Scientist: The target is the C-terminal domain of a GreA/GreB-type transcription elongation factor from Clostridia, and the binder is a helical 67-residue minibinder.

Target: MSRAAVSKRIYEMLIKHLTSIKEEKLNVIEKYYPVWTNERSDFQELMDSYIKSIENTIYNEIEVDDNASDACPFVIIGSQVMLKDSYTNKSEEVKIVSPFTEEMSFNVDSASYLSPMGRAFLLKKIEDDIKVETPMGIFQYIIESIEIPPDMF

Starting binder: SEFERYKEILIKFYKSTFSNVSEGIEWLEKVAEQNKDNEALYSAAKGLLEILRKEKAKEEEEEEEEQ

Structure prediction before any mutation:
């Protein structure tokens, strides 16, 4: 299997991100899920799966190449994602955010990583078809670009 | 229409914000209560609330069958 090339900057960001997300998982369980519930189990499964995927990527799937671009090849928590609605062909932009550190608002430029949209986008790559199912409808998107905010480096 | 535009806005917010149907129900109940004098927004919230309440009832029925 060939390994994807990423810059040293992206590699170091992923290491930092992994540490940060492991800390968030522990803090969220302690503060918001102190006892077992179905919601706690769902959160743990989501975060454990995400963390395992990031670890696998860092240790098994990428190589550091100083000539590689500074682009992260998949969506992570904190990514700014340019997407196209497959039905309307309109372009939208969304940032994947933590619902525990961001105030809830009518701002549609963000998606909680616990929401149907946020869950569907995590770890997806450019050109992936993304299906978001809700009781209110099914939405389908294609990822056009992924940008990592400067403050994550 | 104003009704359809509000409906689109509410759906966009729901799919990006809430982790479960119950949170969406609570939110839409507040939207409806706080906007009774805005007919289009009130009607959009109530229509979407009905959809979520039906989904919640279906979830509860499925949980009872799995006991």
């Amino acid at each position: 299997m060939s390994r994807a090339a990423v810059s040293k900057r992206i590699y170091e960001m992923l290491i930092k991100h992994l540490t940060s997300i492991k800390e968030e998982k522990l803090n969220v369980i302690e503060k918001y899920y102190p006892v077992w519930t179905n919601e706690r189990s769902d959160f743990q499964e989501l975060m454990d799966s995400y963390i395992k995927s990031i670890e696998n990527t860092i240790y098994n799937e990428i190589e550091v190449d100083d000539n590689a671009s500074d682009a992260c090849p998949f969506v992570i928590i904190g990514s700014q994602v340019m997407l196209k609605d497959s039905y309307t062909n309109k372009s939208e932009e969304v940032k994947i955010v933590s619902p525990f550190t961001e105030e809830m608002s009518f701002n549609v430029d963000s998606a909680s990583y616990l929401s149907p949209m946020g869950r569907a986008f995590l770890l997806k790559k450019i050109e992936d078809d993304i299906k978001v199912e809700t009781p209110m409808g099914i939405f389908q998107y294609i990822i056009e670009s992924i940008e990592i905010p400067p403050d994550m480096f | 229409s104003e009704f359809e535009r509000y409906k689109e806005i509410l759906i966009k917010f729901y799919k990006s914000t809430f982790s479960n149907v119950s949170e969406g129900i609570e939110w839409l109940e507040k939207v409806a209560e706080q906007n009774k004098d805005n007919e289009a927004l009130y009607s959009a919230a109530k229509g979407l609330l009905e959809i979520l309440r039906k989904e919640k009832a279906k979830e509860e029925e499925e949980e009872e069958e799995e006991q």

Where do they meet?

Colleague: Binder helix 1 lies against target F106, A111, S112, S115, M117 and F139, while helix 3 covers the target loop bearing P135 and M136. All structures and outcomes here are computed, with no experimental confirmation.

Scientist: The first step is L28F+I51L. Binder L28, in helix 2, grazes target M136, and I51, in helix 3, rests on P135. Is it a predicted upgrade?

Colleague: No, more of a sidegrade. Both new side chains meet M136, apparently trading one hydrophobic fit for another. We keep the starting design as the current lead.

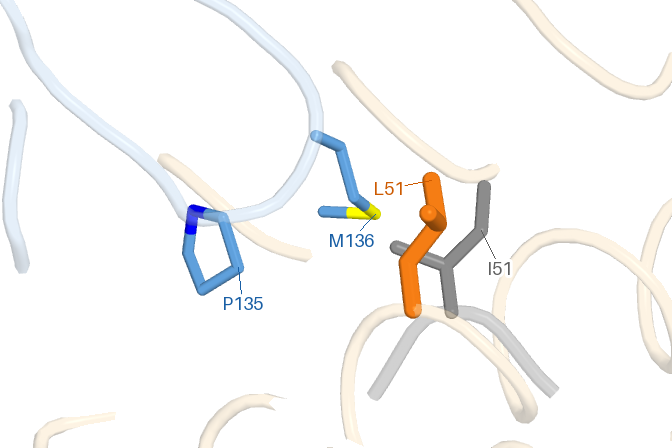
I51L near target P135 and M136, with the old side chain gray, the new one orange and target residues blue. Here and below, any dashes link polar atoms that lie close in one sampled model; the discussion ignores those that don't recur across predictions.

Scientist: In W27I+E55I, binder W27, in helix 2, has no steady target contact, while E55, in helix 3, touches P135. Better, worse or tie?

Colleague: Far worse, with no reliable binding pose predicted. Two β-branched residues may strain the helices, but neither can be blamed alone.

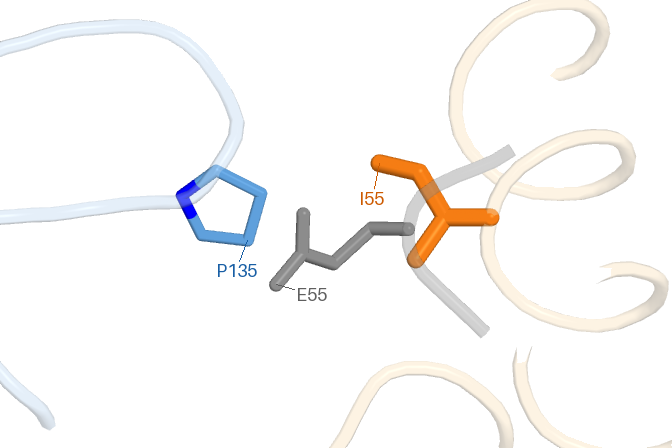
E55I beside target P135.

Scientist: Binder K12, in helix 1, just brushes target V108. True or false: K12V strengthens predicted binding.

Colleague: False; it gets much weaker, and the model cannot place the binder confidently. So faint a contact hardly explains that; perhaps valine's poor helix propensity does.

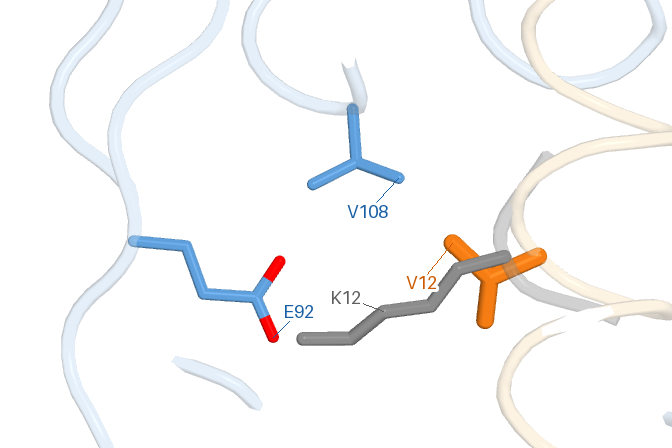
K12V overlaid on the earlier pose, near target E92 and V108.

Scientist: Binder Y14, in helix 1, leans on target M136. Which way does Y14L shift affinity?

Colleague: Downward; predicted affinity drops sharply. Leucine still reaches M136, but binder I51 loses P135. The broad aromatic ring may help seat that target loop.

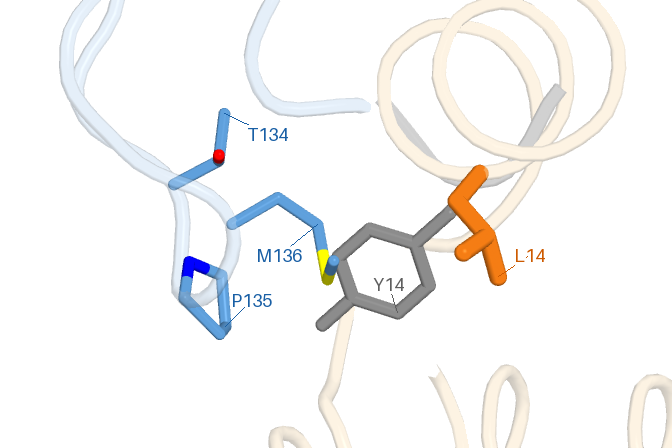
Y14L beside target T134, P135 and M136.

Scientist: Binder V31, in helix 2, makes no consistent target contact. What would you expect from V31A?

Colleague: Expect roughly unchanged binding. Alanine makes none either, so the interface probably doesn't notice.

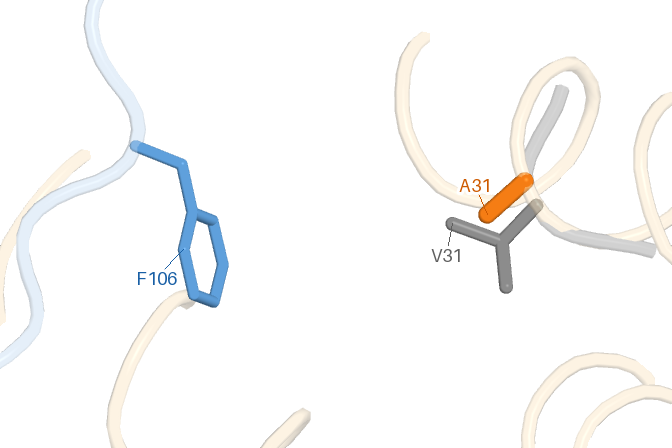
V31A with target F106.

Scientist: Binder K15, in helix 1, hydrogen-bonds through its backbone to target S115 and M117. It also touches M117 and F139 and hydrogen-bonds to Y141. Is K15F worth pursuing?

Colleague: Not for binding, which is predicted to stay about level. Phenylalanine keeps the backbone bonds and lies against P116, M117, V132, T134, F139 and Y141, without the Y141 hydrogen bond. Wider packing brings no clear gain.

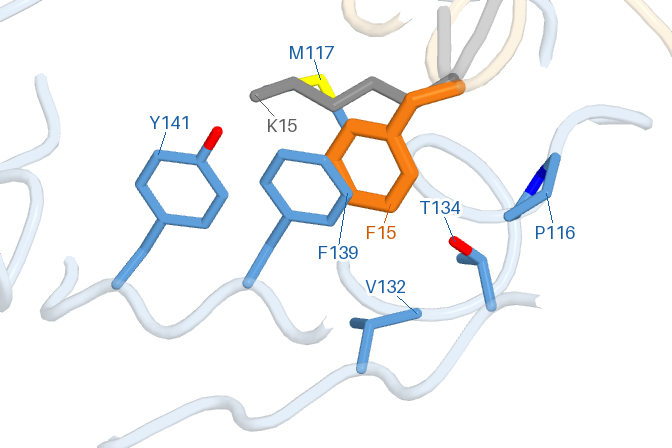
K15F among target P116, M117, V132, T134, F139 and Y141.

Scientist: Binder L52, in helix 3, sits against target P135 and M136. Is L52A an upgrade?

Colleague: No, a large predicted downgrade, with no dependable pose. Alanine is probably too short to cover that hydrophobic loop.

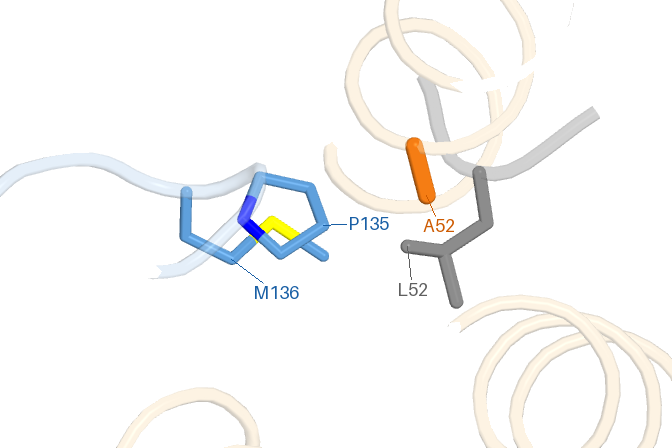
L52A facing target P135 and M136.

Scientist: K15P replaces the binder lysine whose backbone bonds to target S115 and M117. How would you tag it?

Colleague: Much worse in the prediction, which finds no convincing pose. Proline lacks an amide hydrogen and distorts helices, so it likely disrupts those backbone bonds.

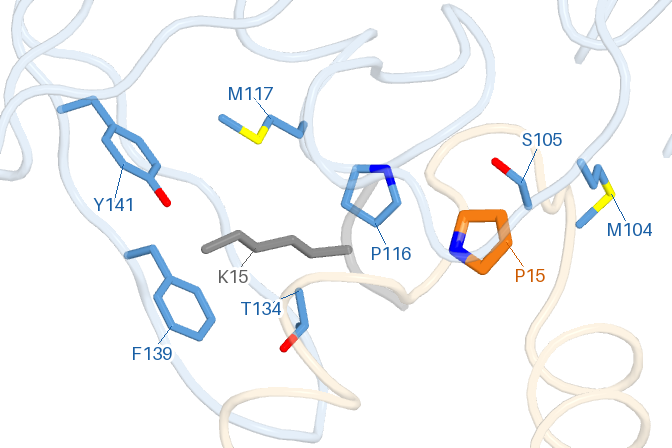
K15P overlaid on the earlier pose, near target P116, M117 and F139.

Scientist: In binder helix 1, I11 touches target M136 and F139, and F13 touches F106. True or false: I11T+F13I strengthens binding.

Colleague: True, predicted binding improves, and this becomes the current lead. Both smaller residues keep the same partners, so the contacts don't explain the gain, and neither edit earns sole credit.

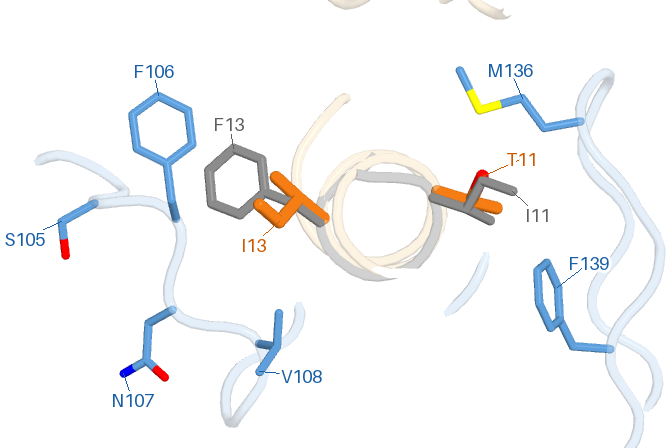
I11T+F13I with target F106, M136 and F139.

Scientist: In the current lead, binder W27 touches target F106, and E55 still meets P135. Which direction does W27V+E55V take affinity?

Colleague: Downward; affinity likely drops. V27 keeps F106, but V55 scarcely reaches P135, and binder K12 loses a salt bridge it makes with target E92 in the current lead. Shorter reach or poorer helix formation could be responsible.

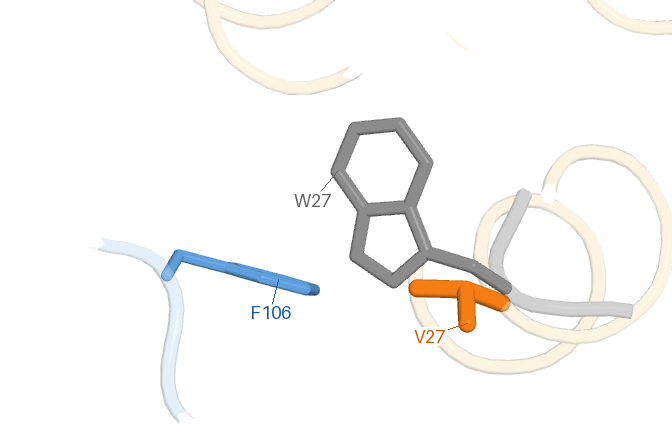
W27V beside target F106.

Scientist: Binder F18, in the loop after helix 1, skims target L114, S115 and P116, while L48, in helix 3, contacts M136. What should F18D+L48K do?

Colleague: Expect far weaker binding, with no trustworthy pose. Putting charges into hydrophobic positions is probably costly, though the two effects can't be separated.

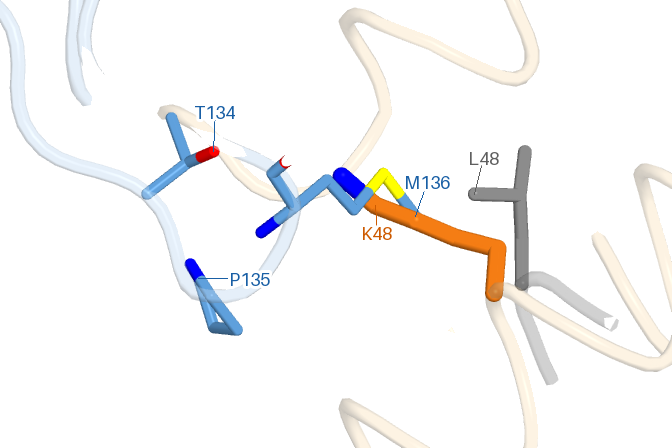
L48K overlaid on the earlier pose, near target T134, P135 and M136.

Scientist: Binder I51 and E55 both rest on target P135. Is I51F+E55R worth pursuing?

Colleague: No, it is predicted to bind far worse, and its placement is uncertain. The added bulk may crowd the loop, or the charge reversal may hurt.

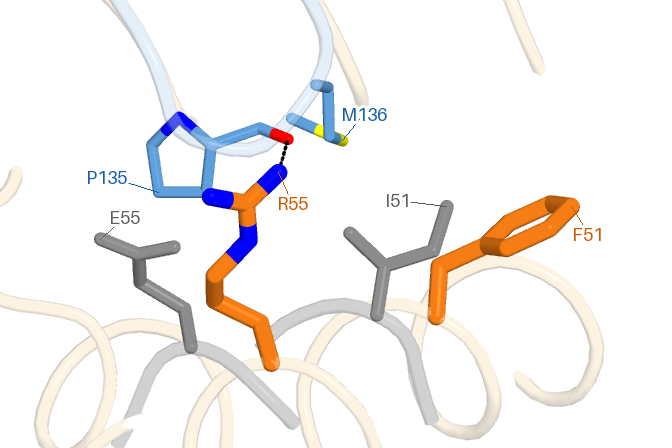
I51F+E55R near target P135 and M136.

Scientist: Binder K12 pairs with target E92, and L48 lies on M136. Is K12P+L48I an upgrade?

Colleague: No, a steep predicted downgrade, without a settled pose. Proline plausibly breaks helix 1, though isoleucine could also contribute.

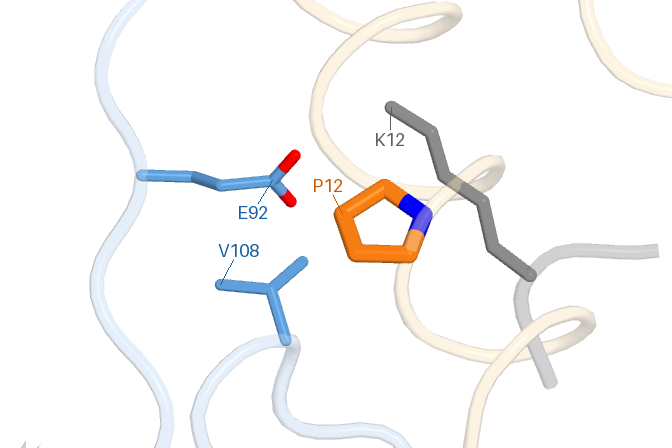
K12P near target E92 and V108.

Scientist: Binder S16, in helix 1, touches target A111 and hydrogen-bonds through its backbone to S112 and S115. Is S16A better, worse or a tie?

Colleague: A predicted tie. Alanine keeps all those contacts, suggesting the hydroxyl is dispensable. Binder K12's salt bridge to E92 disappears at no clear cost.

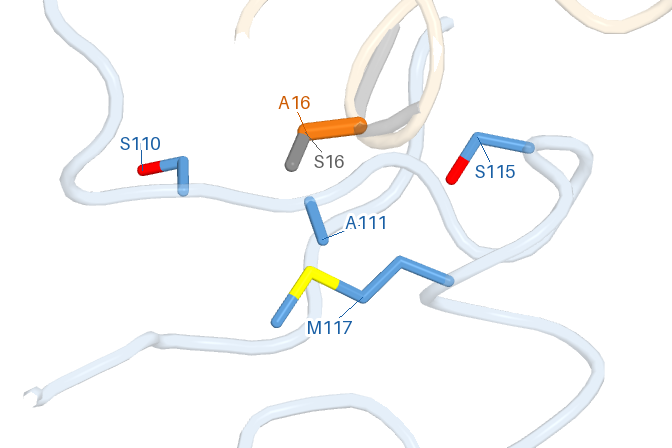
S16A among target S110, A111, S115 and M117.

Scientist: W27H replaces the binder tryptophan resting on target F106. True or false: it strengthens binding.

Colleague: False; predicted binding is essentially unchanged. Histidine still meets F106, as binder T17 and F18 now do too, so a smaller ring seems sufficient.

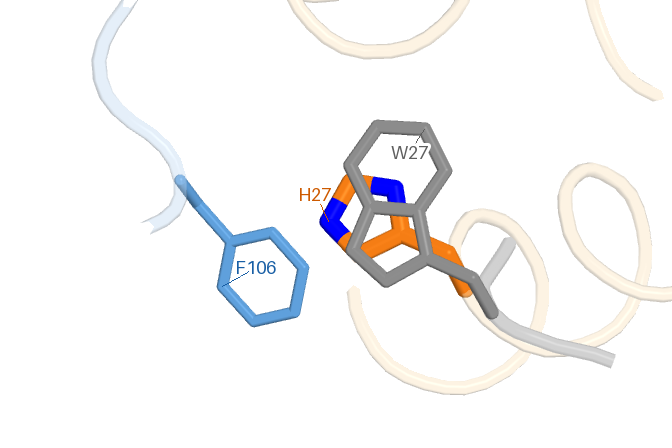
W27H beside target F106.

Scientist: Back at binder S16, with its A111 contact and backbone bonds to S112 and S115, which way does S16R move affinity?

Colleague: Upward; affinity likely rises, making this the current lead. Arginine keeps those contacts, takes over the salt bridge to target E92 from binder K12, hydrogen-bonds to the backbone of E93 and V108, and lies along V94, S110 and M117. Its length and positive charge apparently reach partners that serine and alanine cannot.

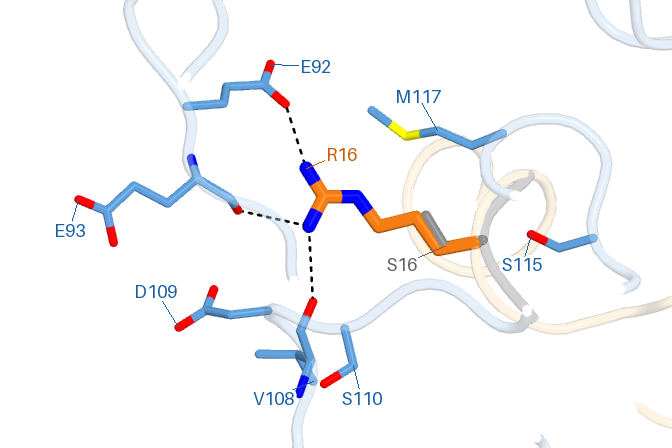
S16R among target E92, E93, V108, S110 and M117.

Scientist: Binder K15 now touches target F139 and hydrogen-bonds to Y141, alongside its backbone bonds to S115 and M117. What would you expect from K15A?

Colleague: Probably stronger binding, so it joins the current lead. Alanine retains F139 and the backbone bonds. Binder K12 regains E92 and meets F139, Y14 reaches T134, and R16 leaves V94. Since phenylalanine was also tolerated, lysine's side chain seems unnecessary, and a small one may let its neighbors settle.

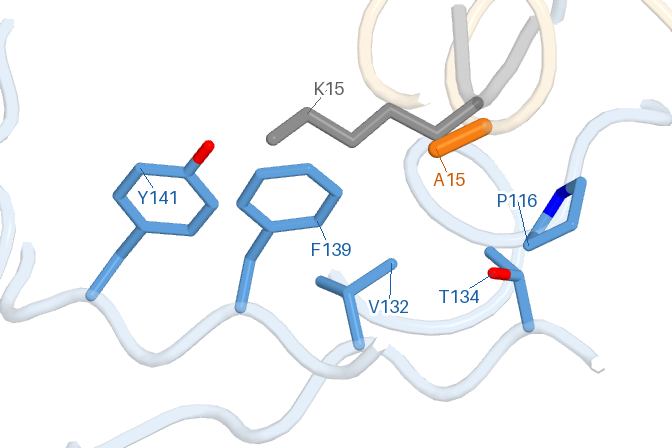
A view of K15A among target P116, V132, T134, F139 and Y141.

Scientist: Binder S19, in the loop after helix 1, touches target L114. Is S19T worth pursuing?

Colleague: Not for binding; the prediction hardly moves. Threonine keeps L114, and its extra methyl seems to add little, so serine stays.

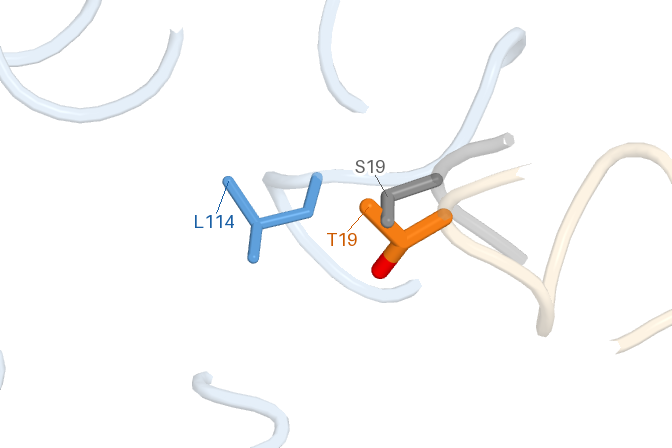
S19T beside target L114.

Scientist: Which design is best overall?

Colleague: The one carrying I11T+F13I+K15A+S16R, with a confident modelled interface and far better predicted binding than the start.

Its sequence is: SEFERYKEILTKIYARTFSNVSEGIEWLEKVAEQNKDNEALYSAAKGLLEILRKEKAKEEEEEEEEQ

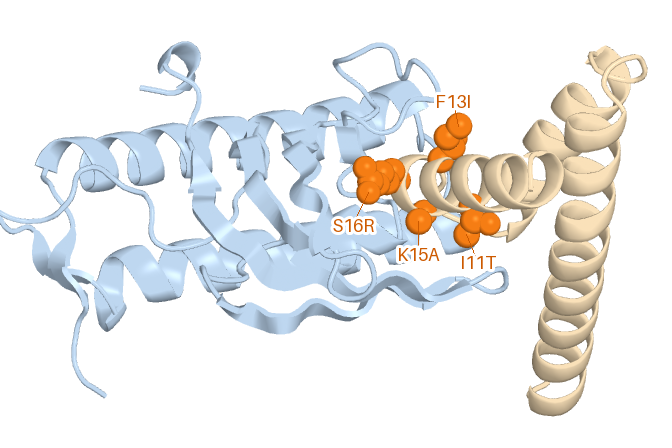
The final complex, target pale blue and binder pale orange, with side chains that differ from the start as orange spheres.

Scientist: So what does this target want from a binder?

Colleague: The predictions favor an intact helix 1, with the backbone of binder positions 15 and 16 bonded to target S112, S115 and M117. They prefer alanine at 15, arginine at 16 reaching target E92, and lysine kept at 12. The pairing of T11 against target M136 and F139 with I13 against F106 is also favored.

Around target P135 and M136, they favor the binder's aromatic Y14 and full-sized L52. L48, I51 and E55 are sensible to retain, though they were changed only in pairs. Binder positions 19 and 31 tolerate small changes, and 27 accepts histidine.

They argue against proline in helix 1, valine at 12, and shrinking 14 or 52. Paired edits also caution against charges at 18 and 48, β-branched residues at 27 and 55, and added bulk at 51 and 55.